Scientist: The target is a bacterial nitrogen regulatory protein, possibly a single domain of it, and the binder is a nanobody, numbered sequentially along its chain.

Target sequence: MPVTDLVTPHAVIPALKVVGKKQALQELAEKAAELTGQNERAVLEVLMQRERLGSTAVGNGIAIPHGKLPKLDKLFGLFARLGRPIDFEALDNQPVDLVFLLLAPEGAGADHLKALARVARLLREPAVAKKLRESEDAEALYAVLTAPAA

Starting nanobody: QVQLVESGGGSVQAGGSLRLSCAASGNVYRLLTYGWFRQAPGKEREGVAALHRLPGTTYYADSVKGRFTVSLDNAKNTVYLQMNSLKPEDTALYYCAAAEEIPVEGILEPGKYDYWGQGTQVTVSA

Backbone model:
């Protein structure tokens, strides 16, 4: 299952300008709150709380910050390519330039896990990551994220 | 390119505690699922506990629920199994295992895991 049920064209940021992990999470929380109608501070808090348990970076410049929100109705995804790579405390010590934020309803259970697995699998494919890094704009990024598997 | 090394096994009296460690090395950042398995003499290998790194969810066999806790130290790339209230029936060779991803339905199935340690013996005397 591709990520088309998680991300909409408006939830793609082609060049997010941030200098560090905290600022990246703040900017992503602001955009996610705008798109979902959720409280921005609540979004940021769940993301920060999860990061404090250990980095959500999955290697090769990719991170998947995530959290659960009690007032959210369905899974929500937001993709950002960073203007410059940042330190995300990754286990492979690579700075991160590709970020997929995932928010889930409090009661999502297995759906939350399945979505995280699908996102990680997609972004860690080298061909996909290469296309995301080479894309010109948000429309091209969205097409890569939602393309059917070859 | 992934190596798993278990430690912390030993002998203990019933009711006692042990903590097993599993140090992962190599290309560990790709590992999103870790499991602990055990094999008693004459029995098949069975799932004991497992963990999804994202979001951090843990899973347990009914026989160990409430007594065992699995955890991950991201900084050390080490998975732990804290075993409390040990019983003689917990005596087994304990294995650490890992994979890139495993669905919840198969999380305690040994056949789903790609990387395995050599095992560490746990012996619980009456």
């Amino acid at each position: 299952m591709p990520v088309t049920d998680l991300v909409t064209p408006h939830a793609v940021i082609p060049a997010l300008k941030v200098v560090g992990k905290k600022q990246a999470l703040q900017e992503l929380a602001e955009k996610a709150a705008e798109l979902t109608g959720q409280n921005e501070r609540a979004v940021l808090e769940v993301l920060m709380q999860r990061e404090r348990l250990g980095s959500t970076a999955v290697g090769n410049g990719i991170a998947i910050p995530h959290g659960k929100l009690p007032k959210l109705d369905k899974l929500f995804g937001l993709f950002a390519r960073l203007g410059r790579p940042i330190d995300f405390e990754a286990l492979d010590n690579q700075p991160v330039d590709l970020v997929f934020l995932l928010l889930a309803p409090e009661g999502a259970g297995a759906d939350h896990l399945k979505a995280l697995a699908r996102v990680a699998r997609l972004l860690r494919e080298p061909a996909v990551a290469k296309k995301l890094r080479e894309s010109e704009d948000a429309e091209a990024l969205y097409a890569v994220l939602t393309a059917p598997a070859a | 390119q992934v190596q798993l090394v278990e430690s912390g096994g030993g002998s203990v009296q019933a009711g006692g505690s042990l903590r097993l460690s599993c140090a992962a090395s190599g290309n560990v950042y790709r590992l999103l699922t870790y499991g602990w398995f055990r094999q008693a003499p004459g029995k098949e290998r069975e799932g004991v506990a497992a963990l999804h790194r994202l979001p951090g969810t843990t899973y347990y066999a009914d026989s160990v629920k409430g007594r065992f806790t699995v955890s991950l130290d991201n900084a050390k790339n080490t998975v732990y199994l804290q075993m409390n209230s040990l019983k003689p029936e917990d005596t087994a060779l304990y294995y650490c295992a890992a994979a890139e991803e495993i669905p919840v339905e198969g999380i305690l199935e040994p056949g789903k895991y790609d990387y395995w340690g050599q095992g560490t013996q746990v012996t619980v005397s009456a």

What does the site look like?

Colleague: It combines a helical stretch of the target, where L113, L116 and A117 lie near the basic K114, R121 and R124, with the loop from G54 to N60. R50, H66, L91 and D92 also contribute. All the structures and binding effects here are predictions from computer-built interfaces, not measurements.

Scientist: The template is our best design so far, initially the starting nanobody. What does P55N in CDR2 do?

Colleague: It is predicted to boost binding and becomes the template. Proline lies against target H112 and L116, with a backbone hydrogen bond to R50; asparagine keeps only the L116 contact. Elsewhere, binder L54 gains a backbone bond to target R50, binder Y29 reaches target L91, and binder L32 meets target R124, though binder R53 loses its bond to the target's S55 backbone. Removing the rigid proline may let the nanobody settle differently.

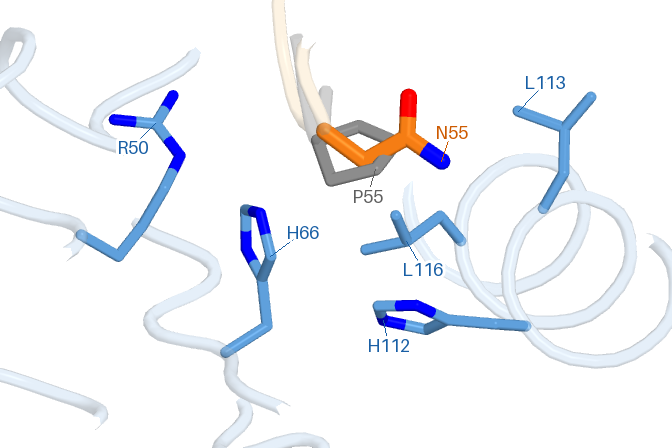
P55N near target R50, H66, H112, L113 and L116, with the old side chain gray, the new one orange and target residues blue. Throughout, dashed lines are the polar contacts of just the one model drawn; a bond that most other predictions lack is treated as absent in the text.

Scientist: What about E100D in CDR3?

Colleague: That is predicted to diminish binding. Binder E100 forms a salt bridge with target R124 in the starting design, but in this template the link is a backbone hydrogen bond. The shorter aspartate keeps both that bond and the charge, so the contacts don't explain the loss.

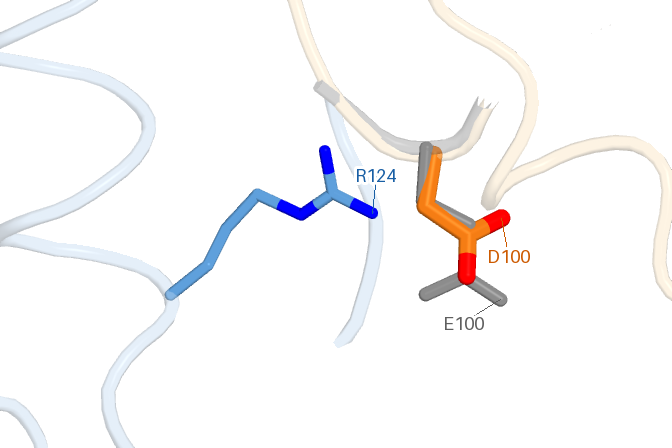
E100D beside target R124.

Scientist: And L54M+E101N, spanning CDR2 and CDR3?

Colleague: Predicted binding is greatly diminished, and the nanobody has no reliable placement. In the template, binder L54 rests against target V58 and makes backbone hydrogen bonds to R50 and H66, while binder E101 forms a salt bridge with target R121. Methionine changes the shape and asparagine removes the charge; either could be responsible.

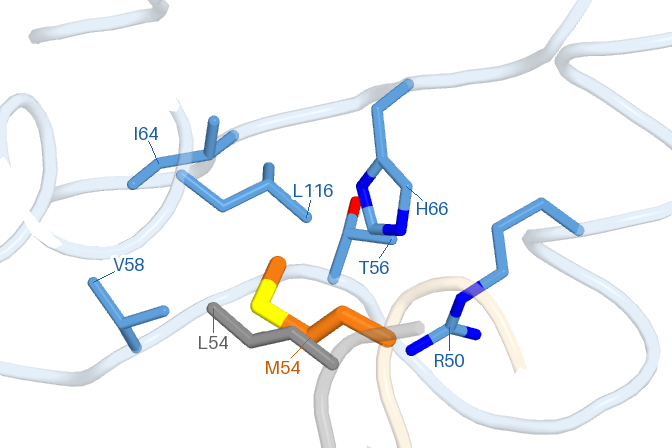
L54M among target R50, T56, V58, I64, H66 and L116.

Scientist: How does E100W fare?

Colleague: It is expected to diminish binding. Tryptophan retains the backbone bond to target R124. Losing an acid near an arginine could matter, but aspartate also falls short, so charge alone can't account for the preference for glutamate.

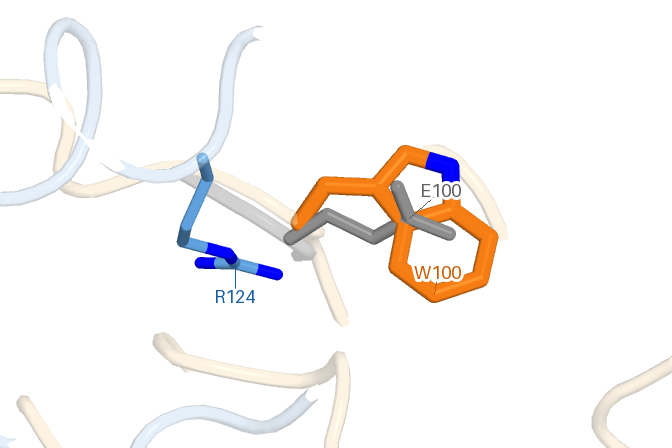
E100W beside target R124.

Scientist: What happens with I102T+V104E in CDR3?

Colleague: The prediction is sharply diminished binding. Threonine still meets target L113 and A117, but offers less nonpolar surface than isoleucine. Valine lies against target K114, whereas glutamate only grazes it, with no salt bridge despite the opposite charges. Poorer hydrophobic contact is plausible, though the two mutations can't be separated.

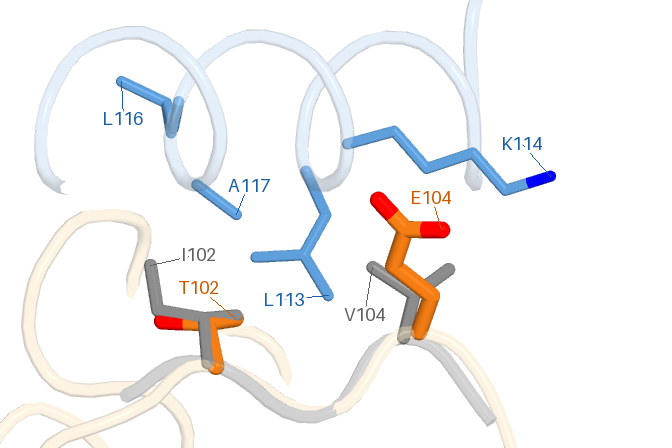
I102T+V104E near target L113, K114, L116 and A117.

Scientist: And R30Y in CDR1?

Colleague: It is predicted to diminish binding severely, leaving the complex's arrangement uncertain. Binder R30 makes a backbone hydrogen bond to target R124. Tyrosine could in principle do the same, so the contacts don't show why it fares so poorly.

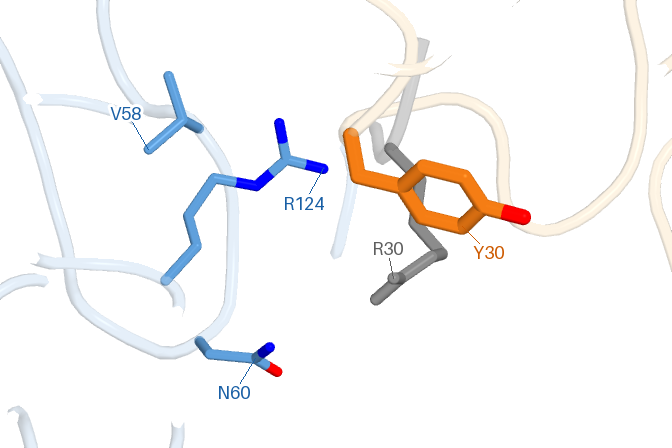
R30Y laid onto the earlier design's pose, with target V58, N60 and R124.

Scientist: What does L54R do?

Colleague: Modelled binding is strongly diminished, with no dependable docking. Leucine's contact with target V58 is hydrophobic. A long, charged arginine probably suits that spot poorly, and might displace the backbone that bonds to target R50 and H66.

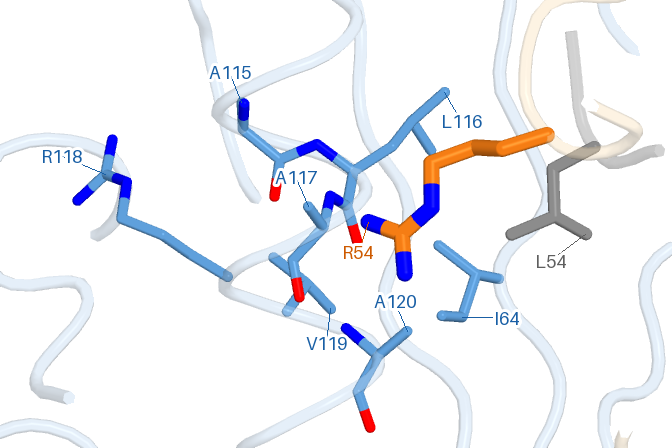
L54R laid onto the earlier design's pose, with target I64, A115, L116, A117, R118, V119 and A120.

Scientist: How about L54F+V104S?

Colleague: Together they are predicted to diminish binding greatly, and no trustworthy complex emerges. Phenylalanine is hydrophobic but may be too bulky beside target V58, while serine offers less surface to target K114 than valine. Neither can be blamed individually.

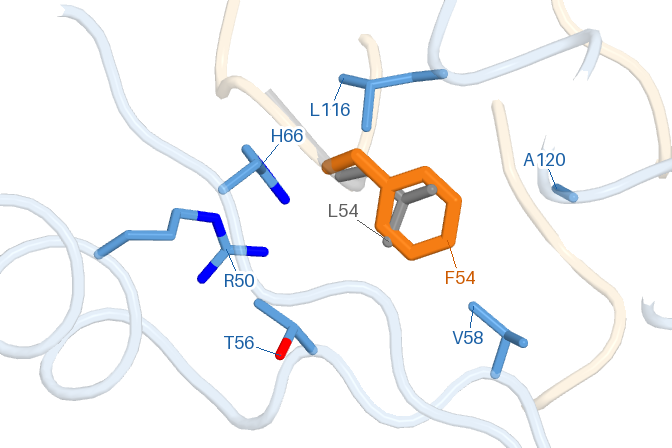
L54F among target R50, T56, V58, H66, L116 and A120.

Scientist: What comes of L32P in CDR1?

Colleague: A large predicted loss of binding, with the nanobody's position unresolved. Binder L32 leans on target R124, whose side chain has a nonpolar stem. Proline has less reach and restricts the backbone, either of which could disturb that fit.

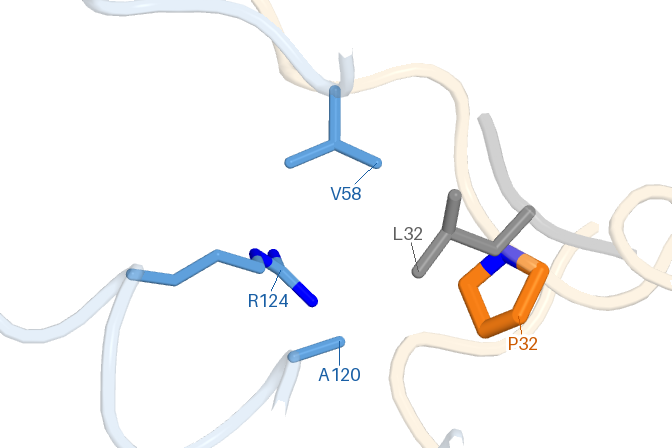
L32P near target V58, A120 and R124.

Scientist: And Y29W+R53A, across CDR1 and CDR2?

Colleague: The pair is expected to diminish binding. Tryptophan keeps tyrosine's contacts with target G59, L91 and D92 and adds N60. Alanine, however, loses arginine's hydrogen bond to the target's A57 backbone and only brushes R50. That loss may outweigh the added contact, but neither mutation appears alone.

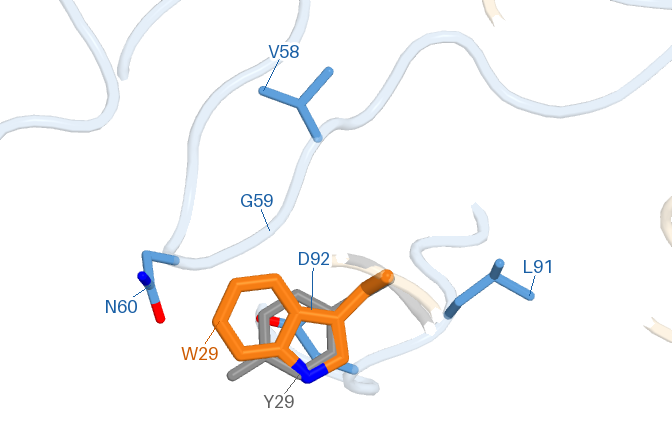
Y29W near target V58, G59, N60, L91 and D92.

Scientist: What about L32F?

Colleague: On this template it is predicted to diminish binding markedly, and yields no convincing complex. Phenylalanine stays nonpolar, but its broad ring may not fit where leucine meets target R124.

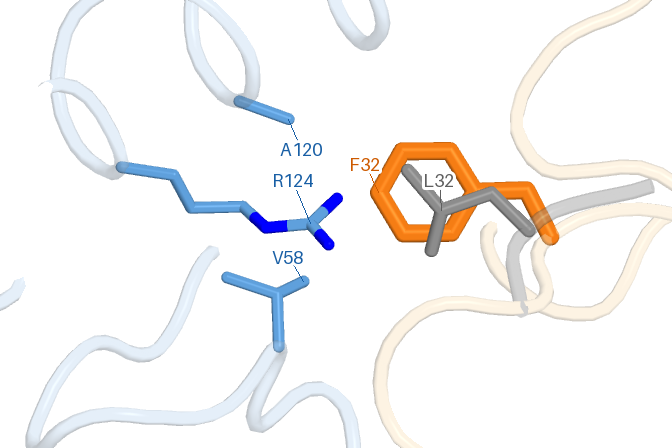
L32F near target V58, A120 and R124.

Scientist: How does L54H compare?

Colleague: Computed binding is again greatly diminished, without a reliable orientation. Histidine puts a polar ring where leucine meets target V58. Since designs carrying methionine, arginine and phenylalanine also suffer, this position seems to need leucine's shape as well as its hydrophobicity.

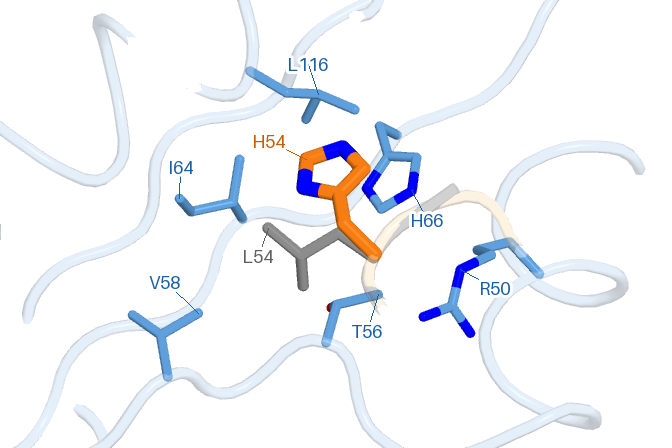
L54H laid onto the earlier design's pose, with target R50, T56, V58, I64, H66 and L116.

Scientist: What is the effect of E100S+I102L?

Colleague: It is predicted to diminish binding. Serine preserves the backbone bond to target R124, and leucine adds target L116 to isoleucine's contacts with L113 and A117. The contacts therefore offer no explanation. The other replacements of binder E100 make serine a suspect, but leucine's share is unknown.

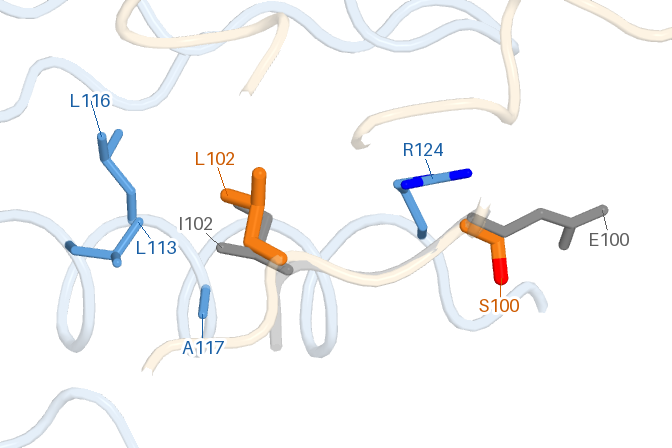
E100S+I102L near target L113, L116, A117 and R124.

Scientist: And P103L+V104T in CDR3?

Colleague: These are predicted to boost binding, and both join P55N in the template. Proline has no consistent target contact, while leucine lightly touches target L113. Threonine, similar in shape to valine, keeps the contact with target K114 and adds L113. CDR3 may sit better against the helix, though this design alone can't say which mutation matters.

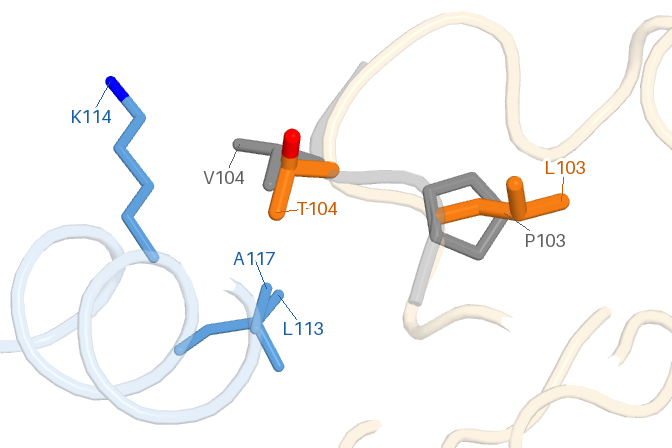
P103L+V104T near target L113, K114 and A117.

Scientist: What does L32F do on this template?

Colleague: It is predicted to diminish binding here too, though less severely. The ring contacts target V58 as well as R124. Meanwhile, binder R30 loses its backbone bond to target R124, and binder R53 its bond to the target's A57 backbone. The extra bulk seems to gain contact at its neighbors' expense.

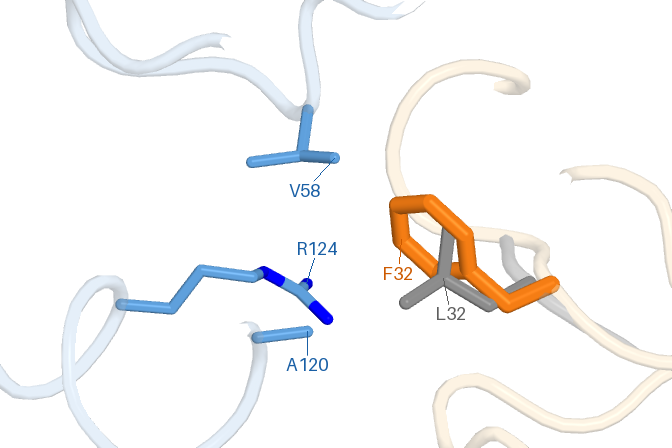
L32F on the updated template, near target V58, A120 and R124.

Scientist: And L32N?

Colleague: Expected binding is heavily diminished, and the nanobody can't be placed with confidence. Asparagine is near leucine's size but polar. Taken with proline and phenylalanine, this suggests that the spot against target R124 favors a medium-sized, branched, nonpolar side chain.

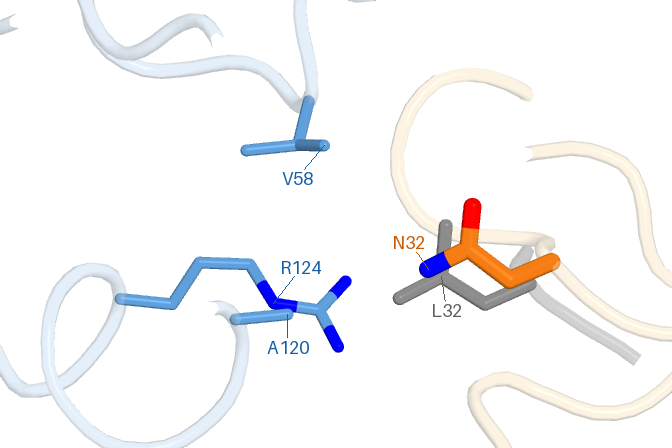
L32N near target V58, A120 and R124.

Scientist: What happens with the reversion T104V?

Colleague: Predicted binding is essentially unchanged, so the template keeps threonine. Both side chains contact target L113 and K114, and the hydroxyl appears dispensable. That points to P103L as the source of the earlier boost, perhaps through loop shape, since its direct contact is so light.

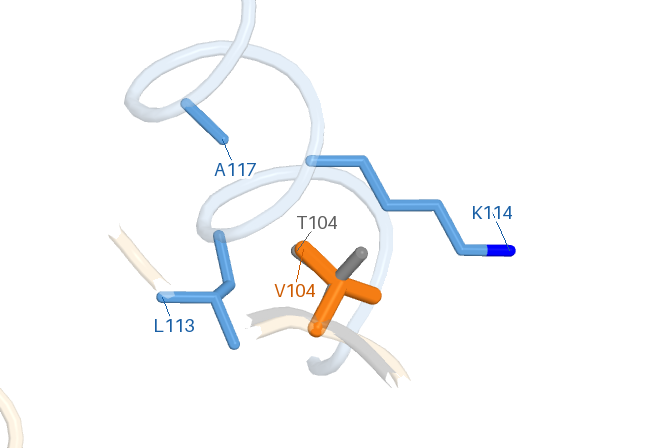
T104V near target L113, K114 and A117.

Scientist: What about N55A in CDR2?

Colleague: It is predicted to boost binding and enters the template. Asparagine rests against target L116, whereas alanine only skims H66, L113 and L116. Binder R53 gains a backbone hydrogen bond to target R50. As with the earlier removal of proline, the benefit may lie in letting neighboring residues settle.

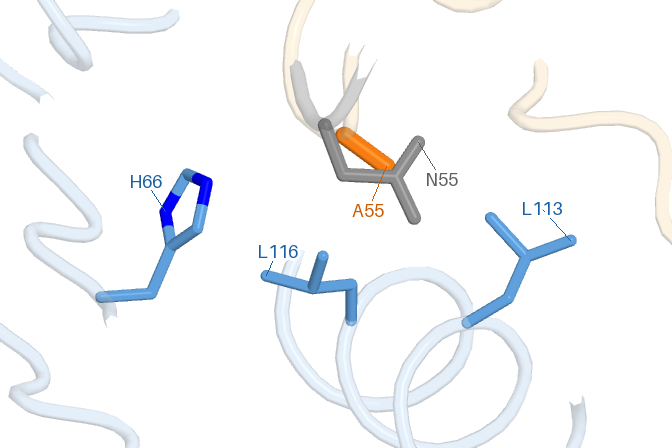
N55A near target H66, L113 and L116.

Scientist: Which design comes out best overall?

Colleague: The one carrying P55A+P103L+V104T relative to the start. It is predicted to boost binding greatly over the starting nanobody, and its interface is modelled with confidence.

Final sequence: QVQLVESGGGSVQAGGSLRLSCAASGNVYRLLTYGWFRQAPGKEREGVAALHRLAGTTYYADSVKGRFTVSLDNAKNTVYLQMNSLKPEDTALYYCAAAEEILTEGILEPGKYDYWGQGTQVTVSA

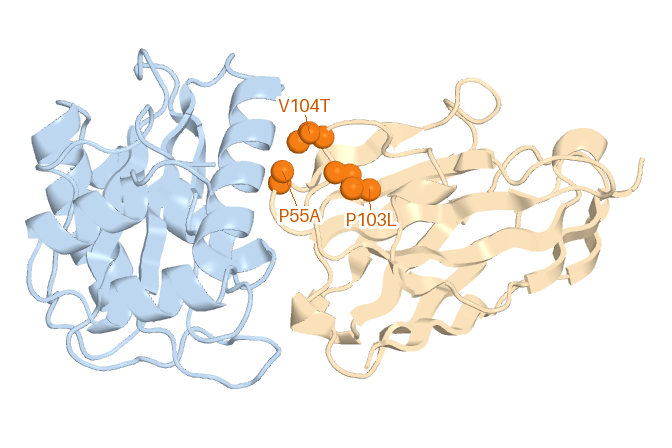
The whole final complex, with the target pale blue, the binder pale orange and side chains that differ from the start as orange spheres.

Scientist: So what does this target want from a binder?

Colleague: In CDR2, the predictions favor leucine at 54, against target T56, V58 and H66 with backbone bonds to R50 and H66, beside a small alanine at 55. The best design also keeps R53, bonded to target R50 and the A57 backbone. In CDR1, an aromatic residue at 29 covers target G59, L91 and D92, while arginine at 30 and leucine at 32 engage target R124.

In CDR3, they favor glutamate at 100, also at target R124, and a branched hydrophobe at 102 against target L113, L116 and A117. Leucine is preferred to proline at 103, and either threonine or valine suits 104, against target L113 and K114.

They disfavor proline at binder positions 32, 55 and 103, rings or polar side chains at 32 and 54, and tyrosine at 30. An added contact or opposite charge is not enough if the surrounding fit suffers, and the predictions favor side chains that leave the neighboring hydrogen bonds intact.